Substitutions in a minibinder against a nucleotidyltransferase domain

The target is a polymerase beta nucleotidyltransferase domain-containing protein from Desulfonatronum.

Target sequence: MLAEGLAALAERYDVNAVYFFGSRAKEMASRLRGGQALVEHPRSDVDVGVTFRGGAHPDLRGMIRLGMSLEDLLDVDRVDVVDVWRCDPFLAVEIVQGERAYCRDEDQEAETELYVLARAGDLLPFQRERIQRILHPEAGHVAG

Starting binder sequence: SFWDRLEELYEEYSGNEEFVRLYFTIKRMREEGKLSGLTSAEPYFDLLEFVIEVIEESEAAARR

Computed backbone of the complex, before any changes:
């Protein structure tokens, strides 16, 4: 069914895990489980994050085919596919904290999720420093 | 250029539904800055080859 189609698509593209995130995440997760969900935004993008097996990362045509295949599978107008390993670290956190719709190797994905969270945590002080420079322009000068 | 060639293909193959879908996907990716990392000709040759393959596959399927 939908879950079987997602698994077949994941195998074709060497995907390890699929996440729904963003405003339609719970709607899509419910559909995957065979439930009916309230469709609040039927024409908005479906946001999908993916991770890949063995460090593989599709080239541009592969990512486009994956997105178009997901549009067909989910019967939606537009899917926005994001490679968790190649996006903004804080977006990656949002993705892995979303609705995980499929996972082939759960041990590998647990390591990925821990890495994503650790990386964002390591980078948070630098993001805070940048914000402080915006709020206090003189603090951005080198103390001399 | 890739963009000039893409528009030429659109003028000729705008009745090919799968190509039109791909055409607007690529245009939207450009608008969203998702193609800004393509700084040499090789990725664009690969993308054009992909577009032509989709057109040929869809045209062949329509002919049966």
């Amino acid at each position: 069914m939908l879950a079987e189609g997602l698994a077949a698509l994941a195998e074709r593209y060497d995907v390890n895990a699929v996440y729904f995130f963003g405003s339609r995440a719970k709607e899509m997760a419910s559909r995957l489980r065979g439930g009916q969900a309230l469709v609040e935004h039927p024409r908005s993008d479906v946001d999908v994050g993916v991770t890949f097996r063995g460090g593989a990362h599709p080239d541009l045509r592969g990512m486009i085919r994956l997105g178009m295949s997901l549009e067909d599978l989910l019967d939606v107008d537009r899917v926005d596919v994001v490679d968790v390993w190649r996006c903004d670290p804080f977006l990656a956190v949002e993705i892995v904290q979303g609705e995980r719709a499929y996972c082939r190797d759960e041990d590998q994905e647990a390591e990925t999720e821990l890495y994503v969270l650790a990386r964002a945590g390591d980078l948070l002080p630098f993001q805070r420093e940048r914000i402080q420079r915006i709020l206090h322009p003189e603090a951005g000068h080198v103390a001399g | 250029s890739f963009w000039d060639r893409l528009e030429e293909l659109y003028e000729e193959y705008s009745g090919n539904e799968e190509f039109v879908r791909l055409y607007f996907t690529i245009k939207r990716m450009r608008e969203e800055g998702k193609l800004s990392g393509l700084t040499s000709a090789e990725p664009y040759f690969d993308l054009l080859e992909f577009v032509i393959e989709v057109i040929e596959e869809s045209e062949a399927a329509a002919r049966r």

All structures and binding effects described here are inferred by computation, not observed in experiments.

Step 1. What does L22P+E53S do to the starting binder?

Prediction: It ranks far worse, and no reliable binding position is found. Leu22, in the binder's second helix, rests against target Met68, while Glu53, in its third helix, forms a salt bridge with target Arg61. Proline tends to disrupt helices, and serine is short and uncharged, so either could be responsible.

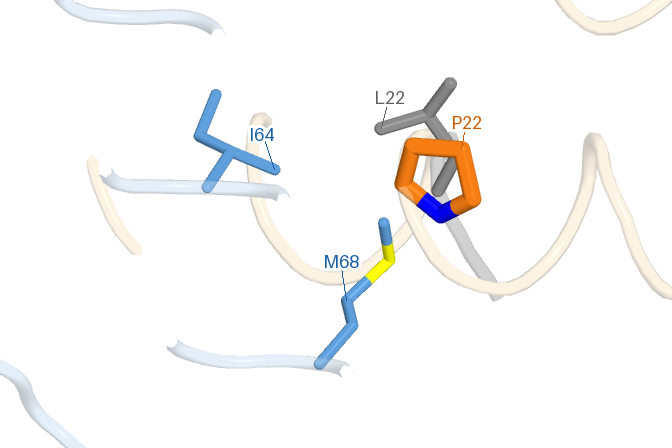
L22P beside target Ile64 and Met68, with the old side chain gray, the new one orange and target residues blue. The close-ups each come from a single predicted structure, whose polar contacts are dashed; some don't hold up in repeat predictions, and the text doesn't count them.

Step 2. How does the starting binder respond to E18M+E32D?

Prediction: The variant underperforms badly in silico and cannot be placed with confidence. Both positions are in the binder's second helix, where Glu18 only grazes target Met68 and Glu32 pairs with target Arg78. Aspartate keeps the charge but has less reach and suits helices less well, while methionine puts a hydrophobic group where a charge was.

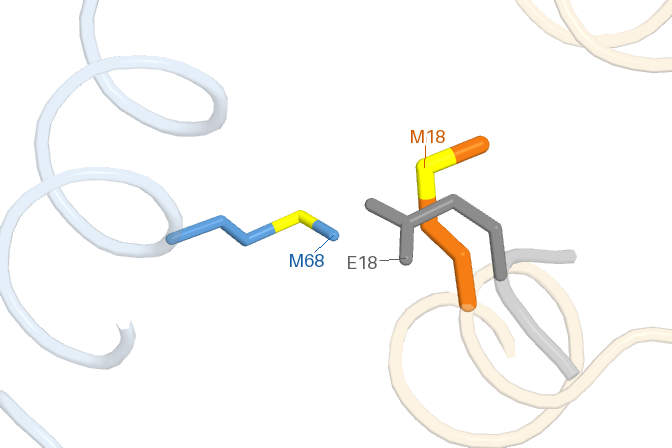
E18M near target Met68, with the variant overlaid on the earlier pose.

Step 3. What happens with M29I+F50I?

Prediction: The modelled interaction gets much weaker, leaving no dependable arrangement. Binder Met29, in the second helix, contacts target Ile64, and binder Phe50, in the third, lies across target Arg61, Ile64 and Arg65. Isoleucine is also hydrophobic, but its short, branched shape may be unable to replace a flexible chain or a broad ring.

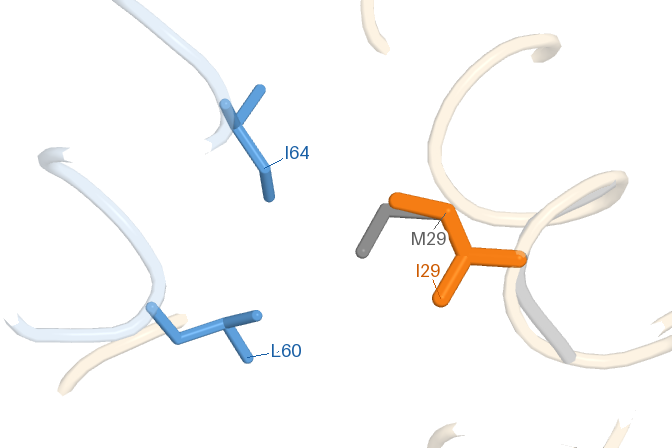
M29I near target Leu60 and Ile64, with the variant overlaid on the earlier pose.

Step 4. How does R28L+E53Y compare with the starting binder?

Prediction: It ranks far worse, with its placement uncertain. Arg28, in the binder's second helix, lies against target Arg78, so leucine might seem to relieve repulsion between like charges. However, arginines can stack on one another, and tyrosine at binder position 53 cannot keep the salt bridge to target Arg61. The two effects cannot be separated.

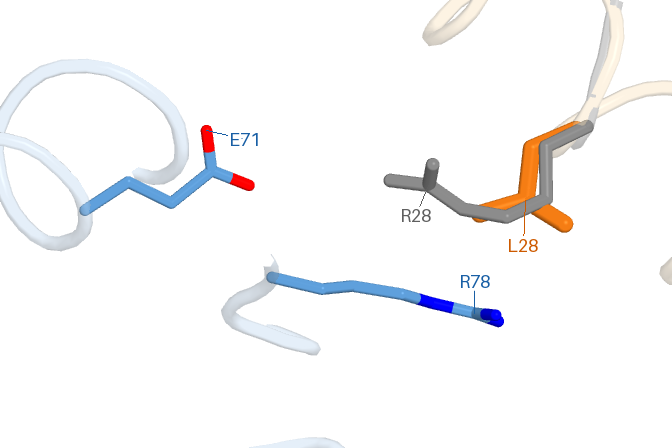
R28L near target Glu71 and Arg78, with the variant overlaid on the earlier pose.

Step 5. What is the effect of L38R+V54E?

Prediction: This pair underperforms by a wide margin in silico and yields no convincing complex. Binder Leu38, in a loop, brushes target Leu60, and binder Val54, in the third helix, brushes target Arg65. Such light contacts hardly explain the loss, though charges at these hydrophobic positions might disturb the binder's own packing.

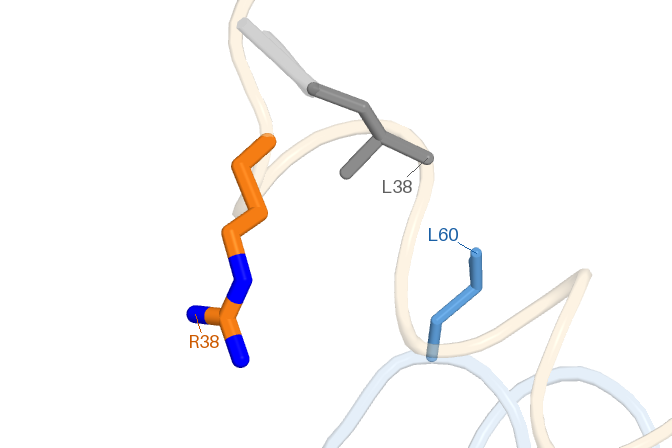
L38R near target Leu60, with the variant overlaid on the earlier pose.

Step 6. How does the starting binder fare with T25R+E32Q?

Prediction: The modelled interaction gets stronger, and both substitutions are carried forward. Thr25, in the binder's second helix, scarcely reached target Ile64. Arg25 lies along target Ile64, Gly67 and Met68, hydrogen-bonds to the backbone of Gly67 and Val79, and forms a salt bridge with Glu71. Arginine seems well suited here because its long stem covers nonpolar surface while its tip reaches oxygen atoms.

At binder position 32, glutamine trades the salt bridge with target Arg78 for a hydrogen bond to target Asp80. Binder Arg28 gains a salt bridge with target Glu71, while binder Lys34 loses its own with Asp80. The contacts point toward Arg25, but the gain belongs to the pair.

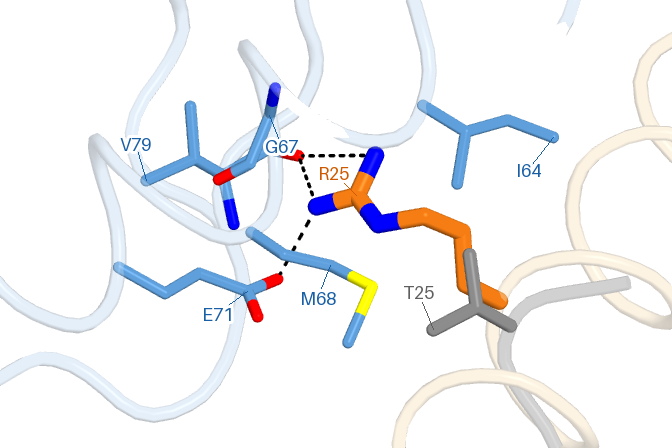
T25R among target Ile64, Gly67, Met68, Glu71 and Val79.

Step 7. What does L47I+E53Q do to the best design so far?

Prediction: It ranks worse. In the binder's third helix, Leu47 contacted target Leu60, and Ile47 reaches Arg61 and Ile64 as well. Neutral Gln53, however, only skims target Arg61 and Arg65, where Glu53 had a salt bridge to Arg61. Binder Glu57 also loses its salt bridge with Arg65, and binder Arg25 its contact with target Met68. The added packing apparently does not repay these losses.

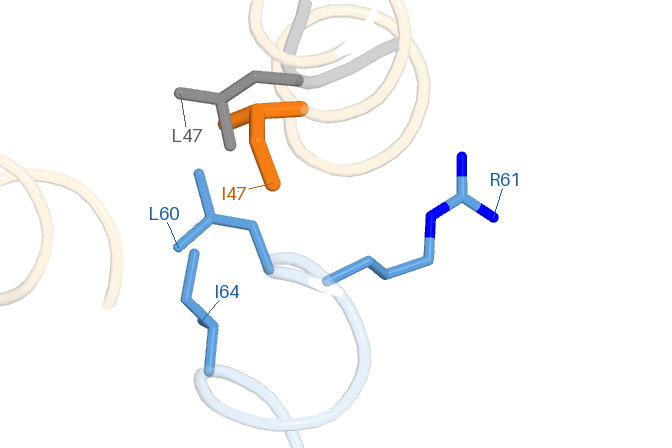
L47I beside target Leu60, Arg61 and Ile64.

Step 8. What follows from L47R+V54A?

Prediction: A much weaker modelled interaction results, with no trustworthy binding position. Arginine replaces the binder leucine that rests on target Leu60, probably forcing a positive charge into a hydrophobic spot near target Arg61. Alanine also trims binder Val54, which had only marginal contact with target Arg65.

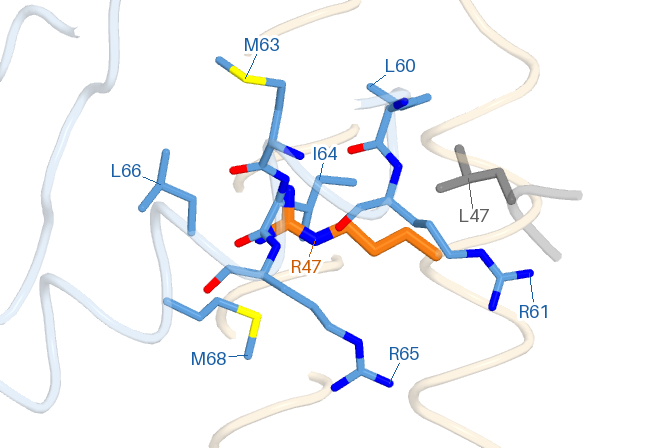
L47R near target Leu60, Arg61, Ile64 and their neighbors, with the variant overlaid on the earlier pose.

Step 9. How does R21W+L22T perform?

Prediction: In silico it underperforms severely, and its position on the target is unresolved. Arg21, in the binder's second helix, lies against target Met68, hydrogen-bonds to its backbone and forms salt bridges with target Glu71 and Asp72. Tryptophan cannot supply that charge, and threonine offers Met68 less hydrophobic surface than binder Leu22 did.

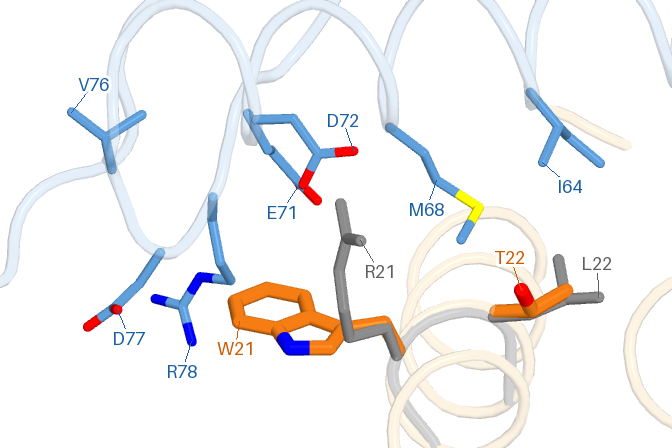
R21W+L22T near target Ile64, Met68, Glu71 and Asp72, with the variant overlaid on the earlier pose.

Step 10. Where does R21H+E49Y rank?

Prediction: It ranks far worse, and the binder shifts on the target. Binder His21 still contacts target Met68 and hydrogen-bonds to Glu71, but arginine's salt bridges and backbone bond are gone, plausibly because histidine is shorter and mostly neutral. In the third helix, Tyr49 hardly meets target Arg61, which Glu49 had paired with. Binder Arg25 also loses its hydrogen bond to target Gly67.

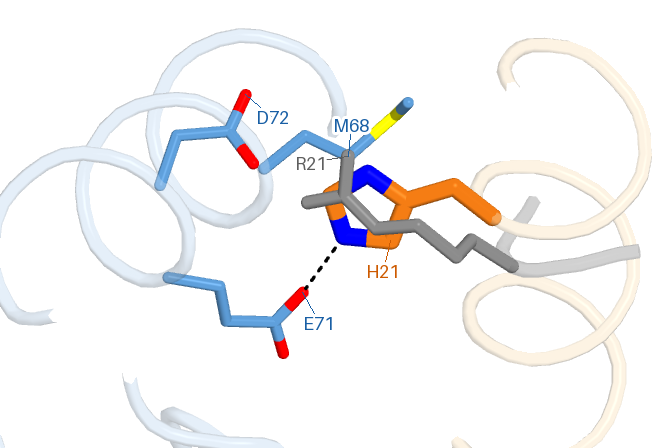
R21H beside target Met68, Glu71 and Asp72.

Step 11. What comes of K34M+E57Q?

Prediction: The modelled interaction weakens. In the best design so far, the binder's loop residue Lys34 hydrogen-bonds to the backbone of target Val81, and Glu57, in the third helix, forms a salt bridge with target Arg65. Met34 and Gln57 only graze those partners. Both are close in size to the residues they replace, which suggests that the charged tips matter.

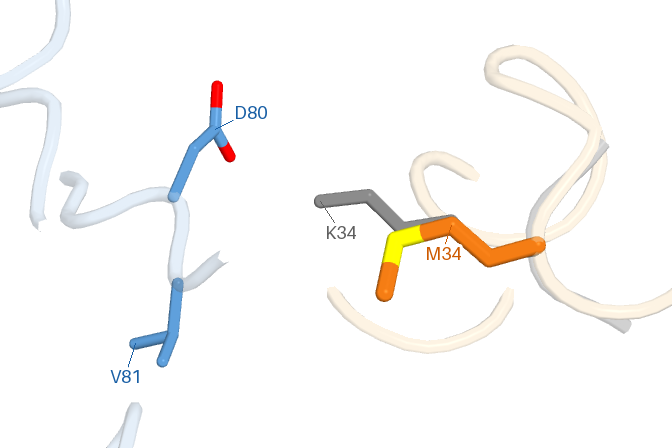
K34M beside target Asp80 and Val81.

Step 12. How does F24H+Y44W compare with the best design so far?

Prediction: It outperforms that design in silico, and both substitutions are kept. Position 24 is in the binder's second helix and position 44 in its third, and neither has a lasting contact with the target before or after. The contacts therefore do not explain the gain. The new rings might influence how the binder's helices sit together, but that is conjecture.

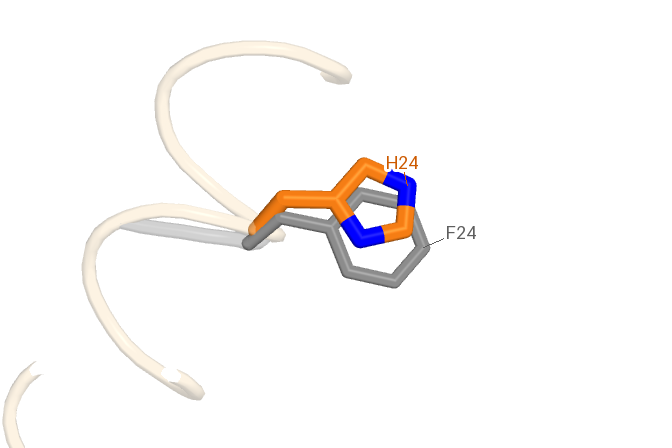
F24H, with no target residue near enough to be drawn.

Step 13. What does S1G+S40T do?

Prediction: The ranking is essentially unchanged, and the pair is not adopted. Binder Ser1 starts the chain and Ser40 lies in a loop. Neither they nor their replacements engage the target consistently, which fits a neutral result for two modest substitutions.

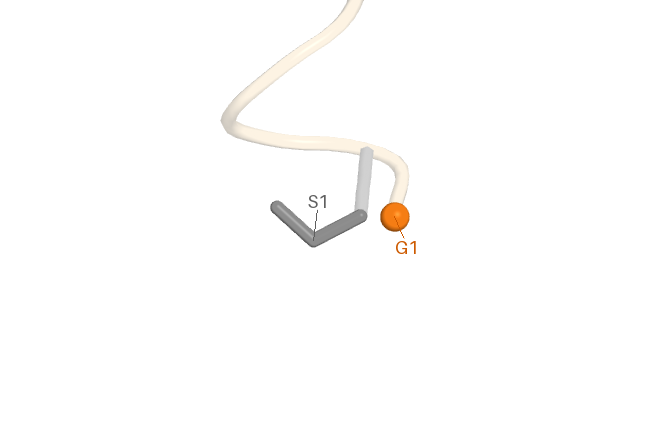
S1G, with no target residue near enough to be drawn.

Step 14. What about I52Y+E56R?

Prediction: This variant ranks worse. Both positions are in the binder's third helix and make no sustained contact with the target in either form, so direct contacts offer no explanation. Reversing a charge on the helix that faces target Arg61 and Arg65 could be unfavorable at a distance, or the bulkier tyrosine could alter the binder's packing.

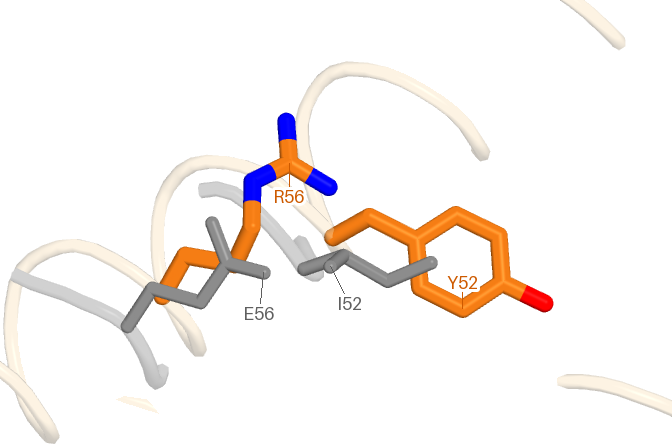
I52Y+E56R, with no target residue near enough to be drawn.

Step 15. How does the best design so far respond to R25L+R28K?

Prediction: The modelled interaction becomes far weaker. Binder Leu25 keeps contact with target Ile64 and Met68 but cannot make arginine's backbone hydrogen bonds or its salt bridge to Glu71. Binder Arg28 had paired with target Glu71 and Asp80 while resting on Arg78. Lys28 pairs with target Asp45 instead and stays near the like charge of Arg78 without packing against it.

The binder's loop also loosens, as Lys34 leaves target Val81 and Leu35 leaves target Leu60. Arginine's broad tip, able to bond with several partners at once, appears hard to replace here.

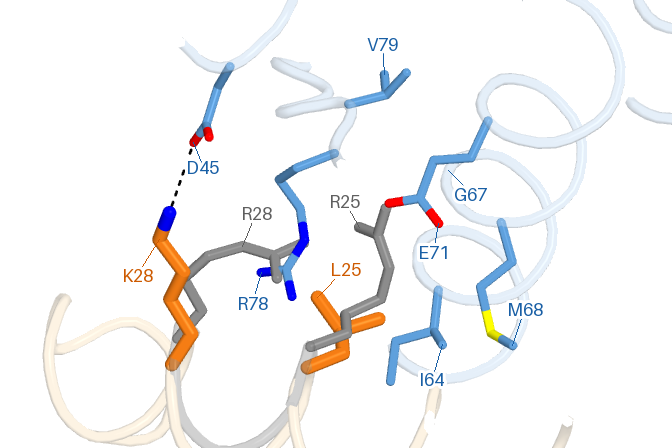
R25L+R28K among target Asp45, Ile64, Gly67, Met68, Glu71, Arg78 and Val79.

Step 16. What happens with E18L+E56R?

Prediction: It underperforms heavily in silico, and the binder adopts a different pose. Binder Glu18 sat near target Asp72, an apparent repulsion that leucine removes. Yet Leu18 now contacts target Val96, Gln97 and Glu113, outside the original site, while binder Arg56 finds no regular partner. An exposed hydrophobic side chain may encourage a competing arrangement.

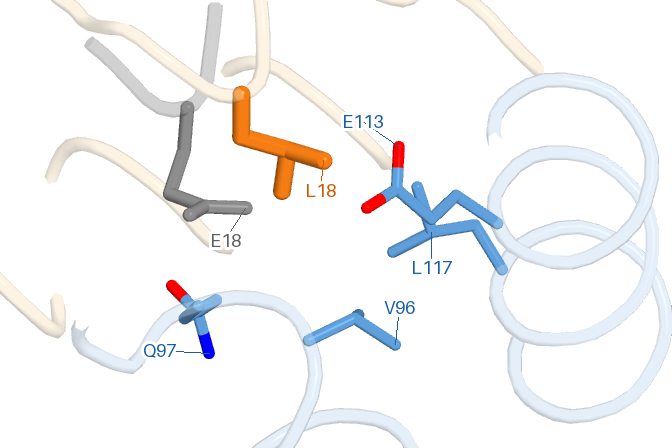
E18L near target Val96, Gln97, Glu113 and Leu117, with the earlier binder overlaid on the variant's pose.

Step 17. How does S14P+E18L fare?

Prediction: It ranks far worse. Binder position 14, in a loop, has no persistent target contact as serine or proline. Leu18 again leaves the vicinity of target Asp72 for Val96 and Glu113, and binder Lys34 loses its hydrogen bond to target Val81. A similar result with a different companion casts suspicion on E18L, although it is never tested alone.

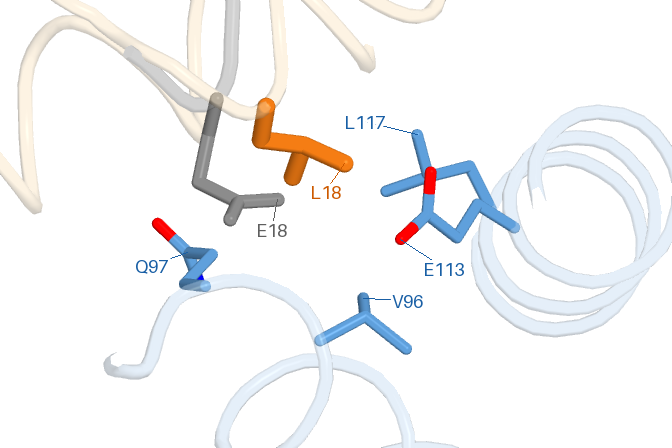
E18L near target Val96, Gln97, Glu113 and Leu117, with the earlier binder overlaid on the variant's pose.

Step 18. What is the effect of R28Y+F50W?

Prediction: The modelled interaction weakens sharply. Binder Tyr28 makes only glancing contact with target Asp45 and Arg78, giving up arginine's salt bridges to Glu71 and Asp80. Binder Trp50 covers target Arg61, Ile64 and Arg65, as phenylalanine did. Binder Arg25 loses its bond to target Gly67, and binder Glu57 its salt bridge with Arg65. The missing charge is a likely cause, but the larger ring may also nudge the helices.

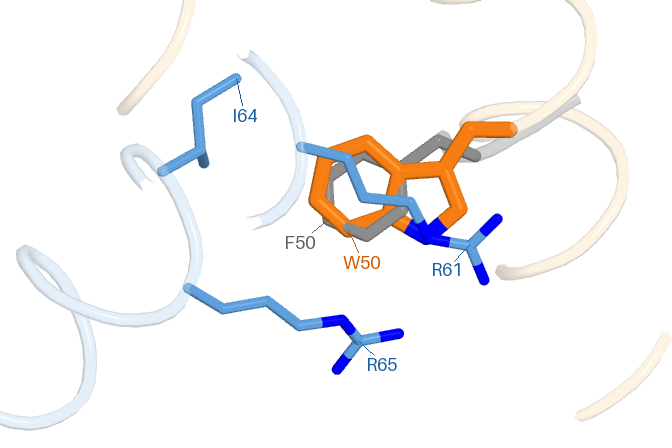
F50W against target Arg61, Ile64 and Arg65.

The best design overall comes from step 12 and carries F24H+T25R+E32Q+Y44W. It ranks better than the starting binder, and its interface is predicted with confidence.

Final binder sequence: SFWDRLEELYEEYSGNEEFVRLYHRIKRMREQGKLSGLTSAEPWFDLLEFVIEVIEESEAAARR

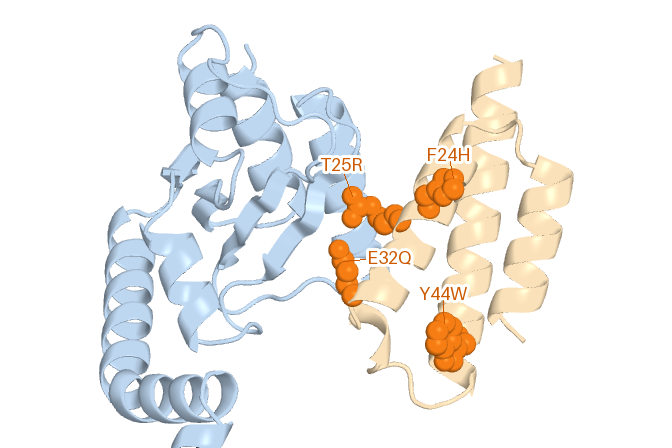
The whole final complex, with the target pale blue, the binder pale orange and side chains that differ from the start as orange spheres.

For this target, the predictions favor a hydrophobic center with matching charges on either side. Target Leu60, Ile64 and Met68 form the center, covered by binder Leu22, Met29, Leu35, Leu38, Leu47 and Phe50. On one side, they favor arginines at binder positions 21, 25 and 28, which together reach target Glu71, Asp72, Asp80 and nearby backbone atoms, supported by hydrogen bonds from binder Gln32 and Lys34. On the other, they favor glutamates at binder positions 53 and 57, facing target Arg61 and Arg65, with the backbone of binder Asp46 also bonding to Arg61. His24 and Trp44 are worth keeping as a pair, though their role is unexplained.

The predictions argue against replacing those arginines, neutralizing those glutamates, reshaping or charging the hydrophobic center, and putting a hydrophobic residue at binder position 18. Like charges close together, as with binder Glu18 and target Asp72, are not reason enough to make a substitution. Because every step changes two residues, these preferences are firmest where different pairs point the same way.